Shaping a nanobody loop against an SCP domain

How does a single loop grip a surface that mixes strand backbone, which needs hydrogen-bond partners, with aromatic rings, histidines and charged arginines? That is the problem posed by this site on an SCP domain-containing protein from Actinomycetota. Nothing here is measured: structures and effects on binding alike are computed.

Target: MYCGVNVLRGAFRLASVRGNGPLNRSSLLKVNAVRRCGFSHTPCGMSFMATFRRAGYLPARALGENLAWGQAELGSPLQTLAAWLESPPHRANLLSGRWRDLGIAVQQGRIFGHDDVSLWVMEFGRR

Starting nanobody: QVQLQESGGGLVQAGSSLRLACAATGSISSRYNVGWYRQAPGKQRGMVAIITSDGSIKYADSVKGRFTISRDNAKNTVYLQMNSLKPEDTATYYCHARLEDLGPGSGTVYIYWGQGTQVTVSS

Computed backbone of the complex, before any changes:
Amino acid sequence: MYCGVNVLRGAFRLASVRGNGPLNRSSLLKVNAVRRCGFSHTPCGMSFMATFRRAGYLPARALGENLAWGQAELGSPLQTLAAWLESPPHRANLLSGRWRDLGIAVQQGRIFGHDDVSLWVMEFGRR
Amino acid sequence: QVQLQESGGGLVQAGSSLRLACAATGSISSRYNVGWYRQAPGKQRGMVAIITSDGSIKYADSVKGRFTISRDNAKNTVYLQMNSLKPEDTATYYCHARLEDLGPGSGTVYIYWGQGTQVTVSS
């Protein structure tokens, strides 16, 4: 997933984003809450910012998040990126020149009552 | 991409009024929630007032009745009228834009704060 994002950004002549420990922790906290509480940017009633705060990423100038889930091949890294590119708001996050930092987390298994699900959280940041 | 520039901050005495302005450039569509956050030294950044994309307005409890948010679509500008200012209102005030979308199988959020403008209220 990480390499695919930077290959894509390079194709659009954008600077690479860097893997970021706090954003990876925030993405992990978010994906676990989404799996547990349902598909939402504010799972379990937490604020959107809560996982960024707990992970120590804040303060930040800008934040972004893309969520997705899919069964079998539809949940693959390539298919997930392709689906986000076809969606203007998700594409705007992937291709924004504002970002410096990237966090990624995935959960795989029986999720939302379906087998063979991949659940993705991708978080972007500029401090 | 959205760019935001705040103005109107300053040093004032308690009981005074100030009006903050946030001039937006780029594509601030009707899909954005827009408004103001503030951060005092040693505190976390907190919501002050937001106009949601559907036109609804929210205020923090601490400013209800004293602050009024408004939007001038012709000037692409968001205003915060701050009346009856208190020392507790001393903070850096950030203009804020948020785009949010959530579908059954995908979702996205984009959040941006401007550079901030200082408001200092002396007793």
């Amino acid at each position: 997933m990480y390499c695919g994002v930077n290959v894509l950004r390079g194709a659009f002549r954008l600077a690479s984003v860097r893997g970021n420990g706090p954003l990876n922790r925030s993405s992990l906290l978010k994906v676990n809450a989404v799996r547990r509480c349902g598909f939402s940017h504010t799972p379990c009633g937490m604020s959107f910012m809560a996982t960024f705060r707990r992970a120590g990423y804040l303060p930040a100038r800008a934040l972004g998040e893309n969520l997705a889930w899919g069964q079998a091949e539809l949940g693959s890294p390539l298919q997930t990126l392709a689906a986000w590119l076809e969606s203007p708001p998700h594409r705007a996050n992937l291709l924004s020149g504002r970002w410096r930092d990237l966090g990624i987390a995935v959960q795989q298994g029986r999720i939302f009552g379906h087998d063979d699900v991949s659940l993705w959280v991708m978080e972007f940041g500029r401090r | 991409q959205v760019q935001l520039q705040e103005s109107g901050g300053g040093l004032v005495q308690a009981g005074s009024s100030l009006r903050l302005a946030c001039a937006a450039t780029g594509s601030i569509s009707s899909r954005y929630n827009v408004g103001w956050y503030r951060q005092a030294p040693g505190k976390q950044r907190g919501m002050v007032a937001i106009i949601t994309s559907d036109g609804s307005i929210k205020y923090a409890d601490s400013v209800k009745g004293r602050f009024t948010i408004s939007r001038d679509n012709a000037k692409n500008t968001v205003y915060l009228q701050m009346n009856s200012l208190k020392p507790e209102d001393t903070a850096t005030y950030y203009c804020h834009a948020r785009l949010e979308d959530l579908g059954p199988g995908s979702g996205t959020v984009y959040i941006y704060w401007g550079q901030g403008t200082q408001v200092t209220v002396s007793s």

Numbering is sequential along each chain, rather than by an antibody scheme. In the starting model, the binder's CDR3 loop and adjoining framework pair backbone to backbone with the target: binder G105, G107, V109, I111 and W113 meet target W69, L67, E65, L63 and R61, respectively. Every round makes substitutions in the current lead, the best binder so far.

1. Q: Should G107->V/I111->R be considered a downgrade from the starting design?

A: Yes, a large predicted downgrade. Originally, binder G107 hydrogen-bonds through its backbone to target L67 and H90, while I111 rests against target F48. The variant has no reliable pose. Crowding at 107 or charge beside the phenyl ring could be responsible.

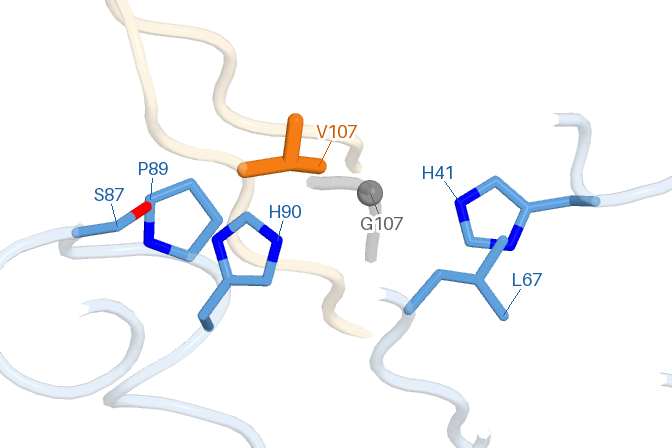
G107->V overlaid on the earlier pose, with the old residue gray, the new orange, and target residues including H41, L67 and H90 blue. Only one of the repeated predictions is pictured each time, with dashes for its possible hydrogen bonds; some don't hold up in repeat predictions, and the text doesn't count them.

2. Q: Does D101->R/T108->G/Y112->F leave affinity intact?

A: No, predicted affinity drops steeply, and no convincing complex forms. Binder D101 and Y112 had contacted target H41 and R98, respectively. T108 had nestled against target P89 and H90, hydrogen-bonding to E65, N66 and N93. Glycine would empty that niche, one plausible cause.

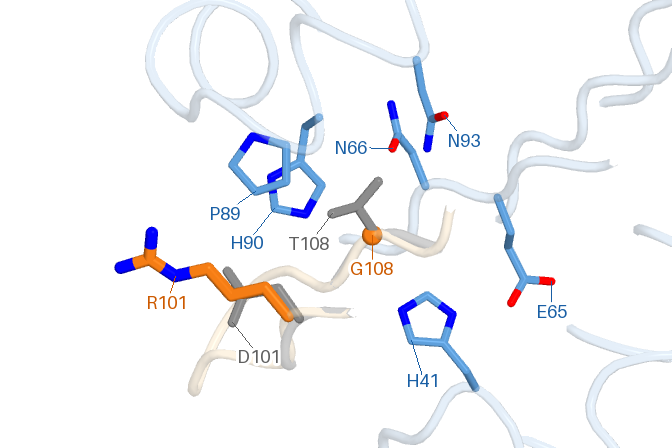
T108->G and D101->R near target H41, N66, H90 and N93.

3. Q: Is it true that Y110->G/I111->L leaves binding unaffected?

A: No, modelled binding falls sharply. Glycine removes the ring that lay against target R98 and W99, while leucine reshapes the side chain facing target F48. Without a dependable pose, we cannot tell which matters more.

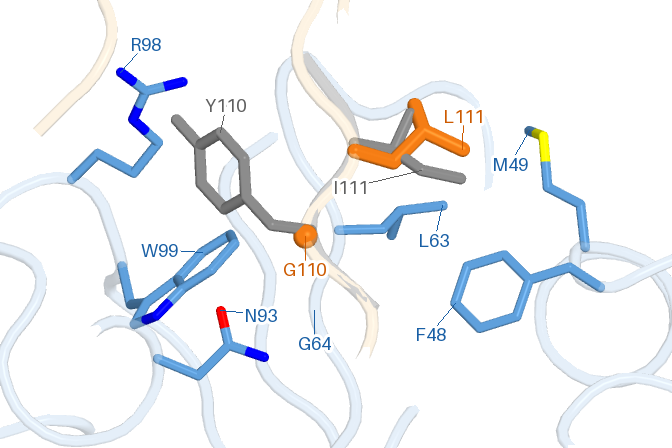
I111->L and Y110->G beside target F48, R98 and W99.

4. Q: Does D101->R/G107->Y/I111->R favour or disfavour binding?

A: It strongly disfavours predicted binding, leaving the binder's placement uncertain. A bulky ring replaces the glycine paired with target L67, and arginines replace residues touching target H41 and F48. As in round 1, positions 107 and 111 change together, so both remain suspects.

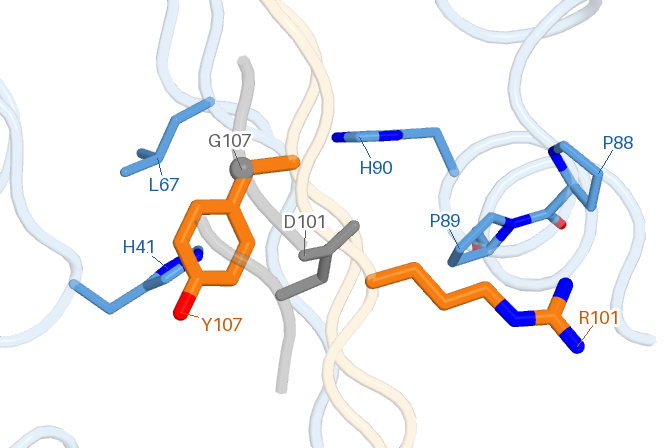
G107->Y and D101->R overlaid on the earlier pose, near target H41, L67 and H90.

5. Q: How does L102->F/G103->L/S106->A compare with the current lead?

A: It is predicted to underperform badly, with no trustworthy pose. Binder L102 had fitted against target F39, S40 and H41, whereas G103 and S106 only grazed the surface. Perhaps this turn cannot accommodate extra bulk, or needs glycine's flexibility.

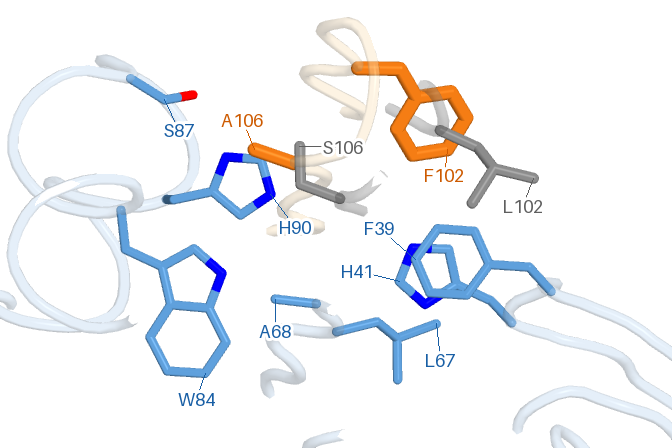
S106->A and L102->F overlaid on the earlier pose, near target F39, H41 and H90.

6. Q: Suppose we swap in G105->R/Y112->F. Is that an upgrade?

A: Yes, a predicted upgrade, and both substitutions carry forward. Binder R105 keeps its backbone bond to target W69 and now also lies against that residue; arginine's long, flat-tipped side chain suits aromatic surfaces. F112 retains target R98 and adds contact with the small, nonpolar A62. Elsewhere, binder W113 gains packing against target R61, while E100 loses it against target H41. Either substitution could supply the benefit.

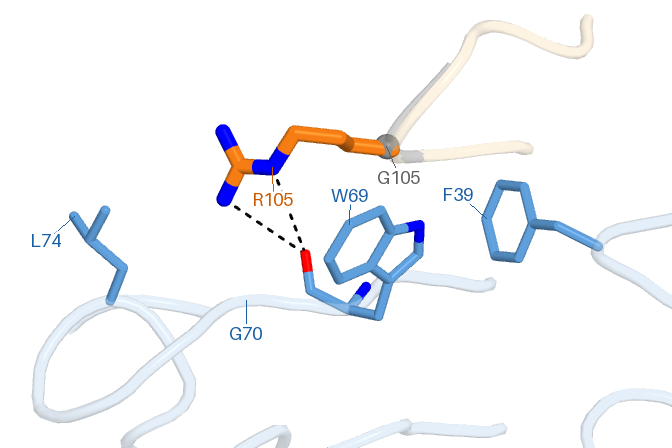
G105->R beside target F39, W69, G70 and L74.

7. Q: Should D101->Y/R105->D count as a downgrade from the current lead?

A: Yes, a severe one in the model, and the pose changes. Binder residue 105 leaves target W69 for F39, L67 and H90, while residue 101 loses its backbone bond to target H41 and finds no steady partner. Short, charged aspartate may be a poor match for tryptophan, though the tyrosine could also drive the rearrangement.

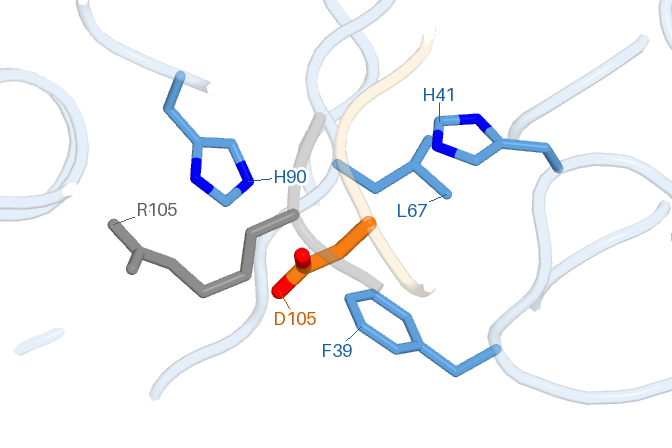
R105->D near target F39, L67 and H90, with the old binder overlaid on the new pose.

8. Q: Does S106->V/T108->V/Y110->D leave affinity as it was?

A: No, predicted affinity actually increases, and this becomes the current lead. Binder V106 adds target W84 to its contact with H90. V108 gives up threonine's hydrogen bonds to target E65, N66 and N93 but stays against P89 and H90. D110 trades tyrosine's hydrogen bonds to target S96 and R98 for a salt bridge with R98, still touching W99. Nonpolar packing and charge pairing may both contribute.

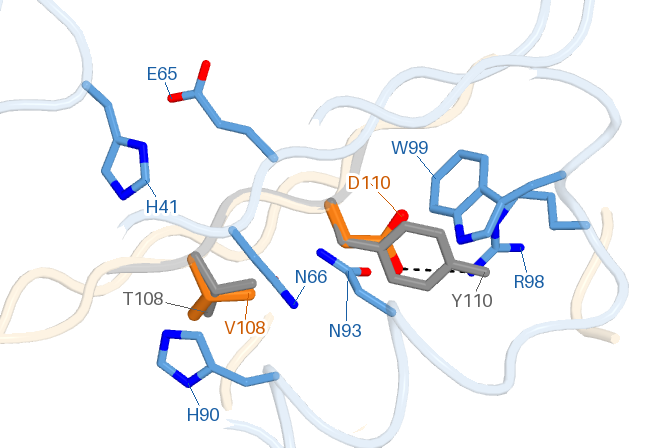
T108->V and Y110->D among target H90, N93, R98 and W99.

9. Q: Is binding unaffected by G107->I/F112->L?

A: No, it is expected to drop greatly. Binder I107 keeps its backbone bonds and gains packing against target F39, S40, H41 and L67. However, binder L102 loses target F39, D101 loses its bond to target H41, and L112 misses target A62. The added side chain may displace its neighbours.

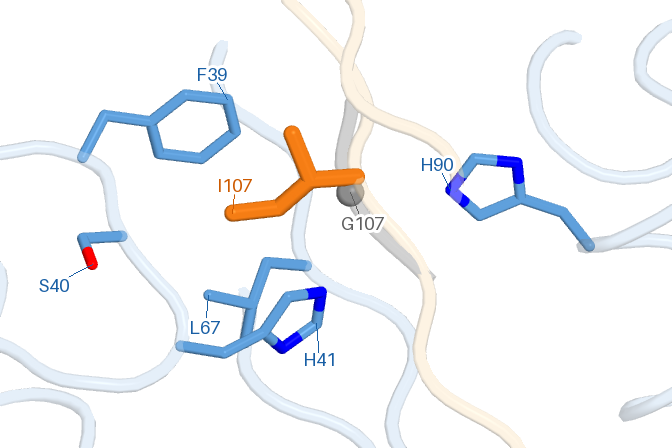
G107->I beside target F39, S40, H41 and L67.

10. Q: Does L102->Q/I111->F/F112->I help or hinder binding?

A: It greatly hinders predicted binding. Binder F111 spreads across target F48, M49 and L63, but I112 loses target A62. Q102 hydrogen-bonds to the backbone of target F39 while surrendering S40 and H41, and binder D110 slips off target W99. These losses apparently outweigh the gains.

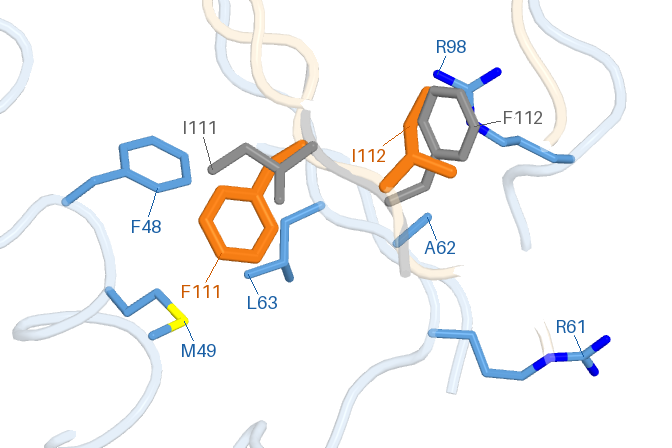
I111->F and F112->I near target F48, M49, A62 and R98.

11. Q: How does V106->A/D110->R/F112->Y fare against the current lead?

A: The model rates them about equal, so the lead stays. Binder A106 gives up packing against target W84 and H90, while Y112 keeps target A62 and R98. R110 loses the salt bridge but still touches target W99 and hydrogen-bonds to N93 and the P89 backbone. Those bonds may compensate, suggesting that the salt bridge is replaceable.

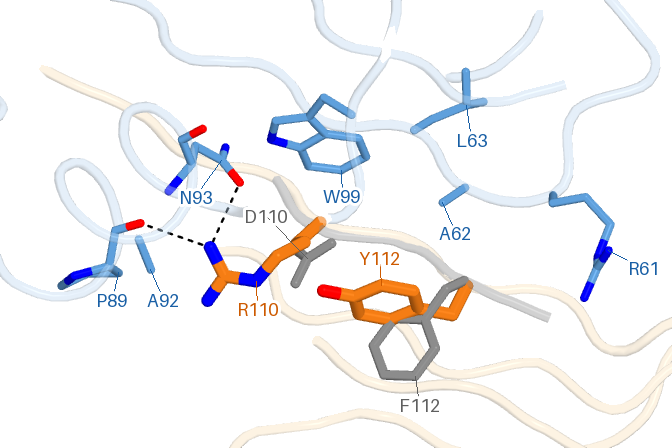
D110->R and F112->Y near target A62, P89, N93 and W99.

12. Q: Suppose we introduce R31->F/E100->D/V106->G. Would that be an upgrade?

A: No, a predicted downgrade. Binder residue 31, in CDR1, loses a glancing touch on target P89. E100, which rests against target H41 again in the current lead, scarcely reaches it once shortened. G106 sheds packing against target W84 and H90, but so did alanine in round 11, so that loss alone is an incomplete explanation.

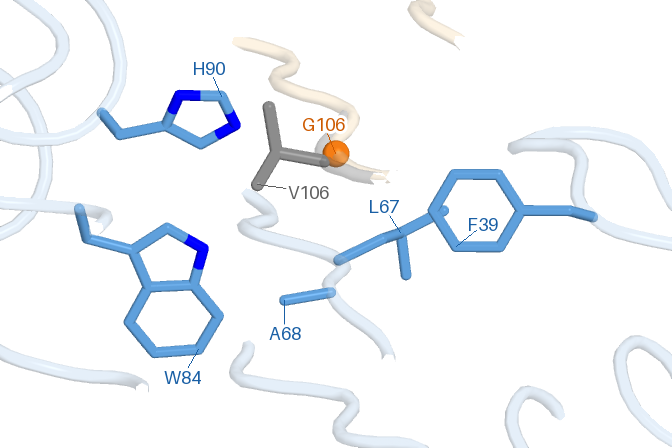
V106->G near target F39, L67, W84 and H90.

13. Q: Is D101->E/G103->T/G107->N a step down from the current lead?

A: Yes, a large predicted step down, with no credible pose. The binder loses two glycines, one skimming target F39 and one paired with target L67, and lengthens the residue whose backbone bonds to target H41. Restricting the loop's shape is a plausible cause.

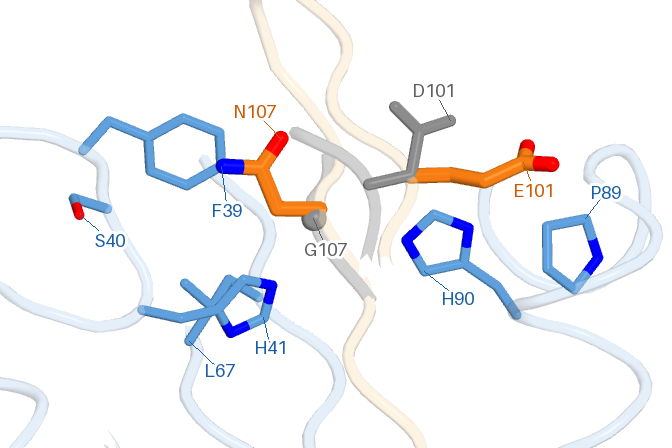
G107->N and D101->E near target F39, H41, L67 and H90.

14. Q: Does L102->W/R105->W/F112->D preserve affinity?

A: No, computed affinity plunges, and the binder cannot be placed reliably. Large rings replace the side chains facing target F39 and W69, and a carboxylate replaces the ring against target A62 and R98. Crowding and lost nonpolar contact are both possible.

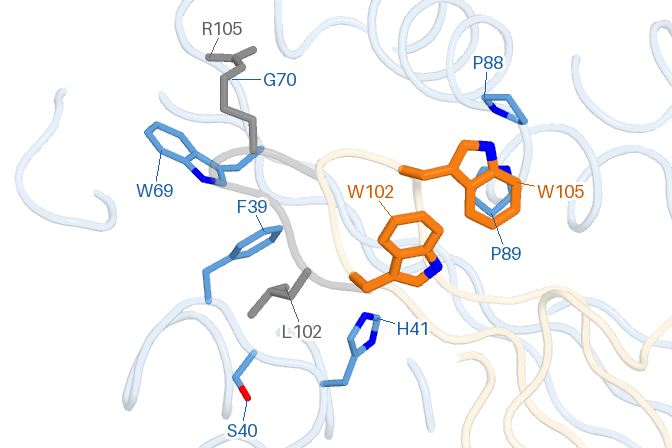
R105->W and L102->W overlaid on the earlier pose, near target F39, H41 and W69.

15. Q: Is it true that V108->T/F112->Y makes no difference?

A: No, predicted binding falls a long way. Binder T108 regains hydrogen bonds to target E65, N66 and N93. Y112 hydrogen-bonds to target R98 but loses A62, and binder Q1, V2 and D110 also lose contacts. Since round 11 tolerated Y112, suspicion leans toward threonine, whose bonds may not repay the cost of stripping water from its hydroxyl. Neither substitution is tested alone, however.

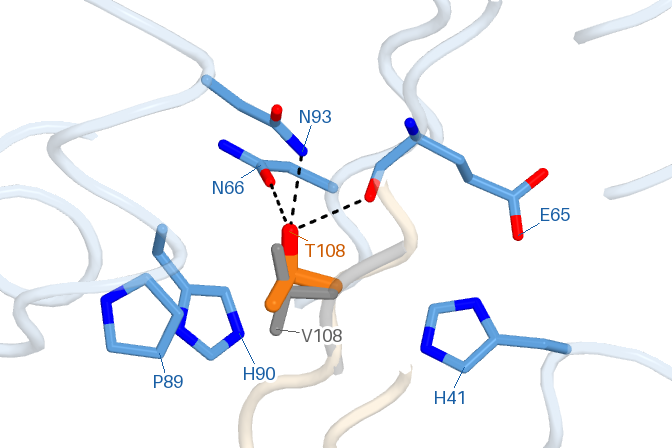
V108->T among target E65, N66, H90 and N93.

16. Q: Does L102->V/G107->A/V109->I favour or disfavour binding?

A: It disfavours binding in the model. Binder A107 gains packing against target F39, H41 and L67, and I109 against target E65. Yet the shorter V102 only brushes target F39 and H41, and D101 loses its backbone bond there. As in round 9, filling position 107 accompanies a looser fit nearby.

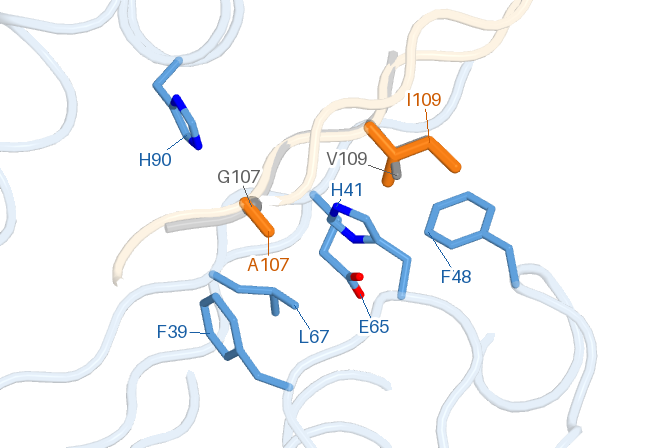
V109->I and G107->A near target H41, F48, E65 and L67.

The best design is the lead from round 8, carrying G105->R/S106->V/T108->V/Y110->D/Y112->F. It is predicted to be far better than the start, with moderate confidence in its modelled interface.

Final sequence: QVQLQESGGGLVQAGSSLRLACAATGSISSRYNVGWYRQAPGKQRGMVAIITSDGSIKYADSVKGRFTISRDNAKNTVYLQMNSLKPEDTATYYCHARLEDLGPRVGVVDIFWGQGTQVTVSS

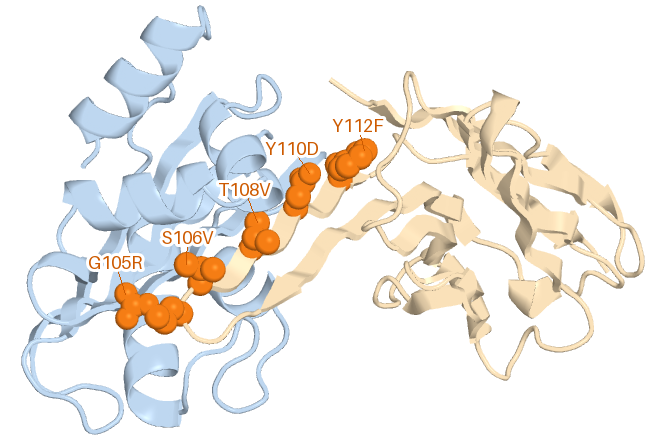
The final complex, with the target pale blue, the binder pale orange and side chains that differ from the start as orange spheres.

So what does this target want? The predictions favour an extended loop whose backbone pairs with the target's strand from R61 to W69. Around that spine, they favour nonpolar binder side chains: L102 against target F39 and H41, V106 against target W84, V108 against target P89 and H90, V109 and I111 against target F48, and F112 against target A62 and R98. Binder R105 suits target W69. Position 110 appears to want a side chain that touches target W99 and finds a polar partner, as aspartate and arginine both do.

The predictions argue for keeping binder G107 and L102, since every variant replacing either fares worse, and against sacrificing established packing for extra hydrogen bonds or bulk. Because the substitutions always come in groups, these preferences are best supported as a combination.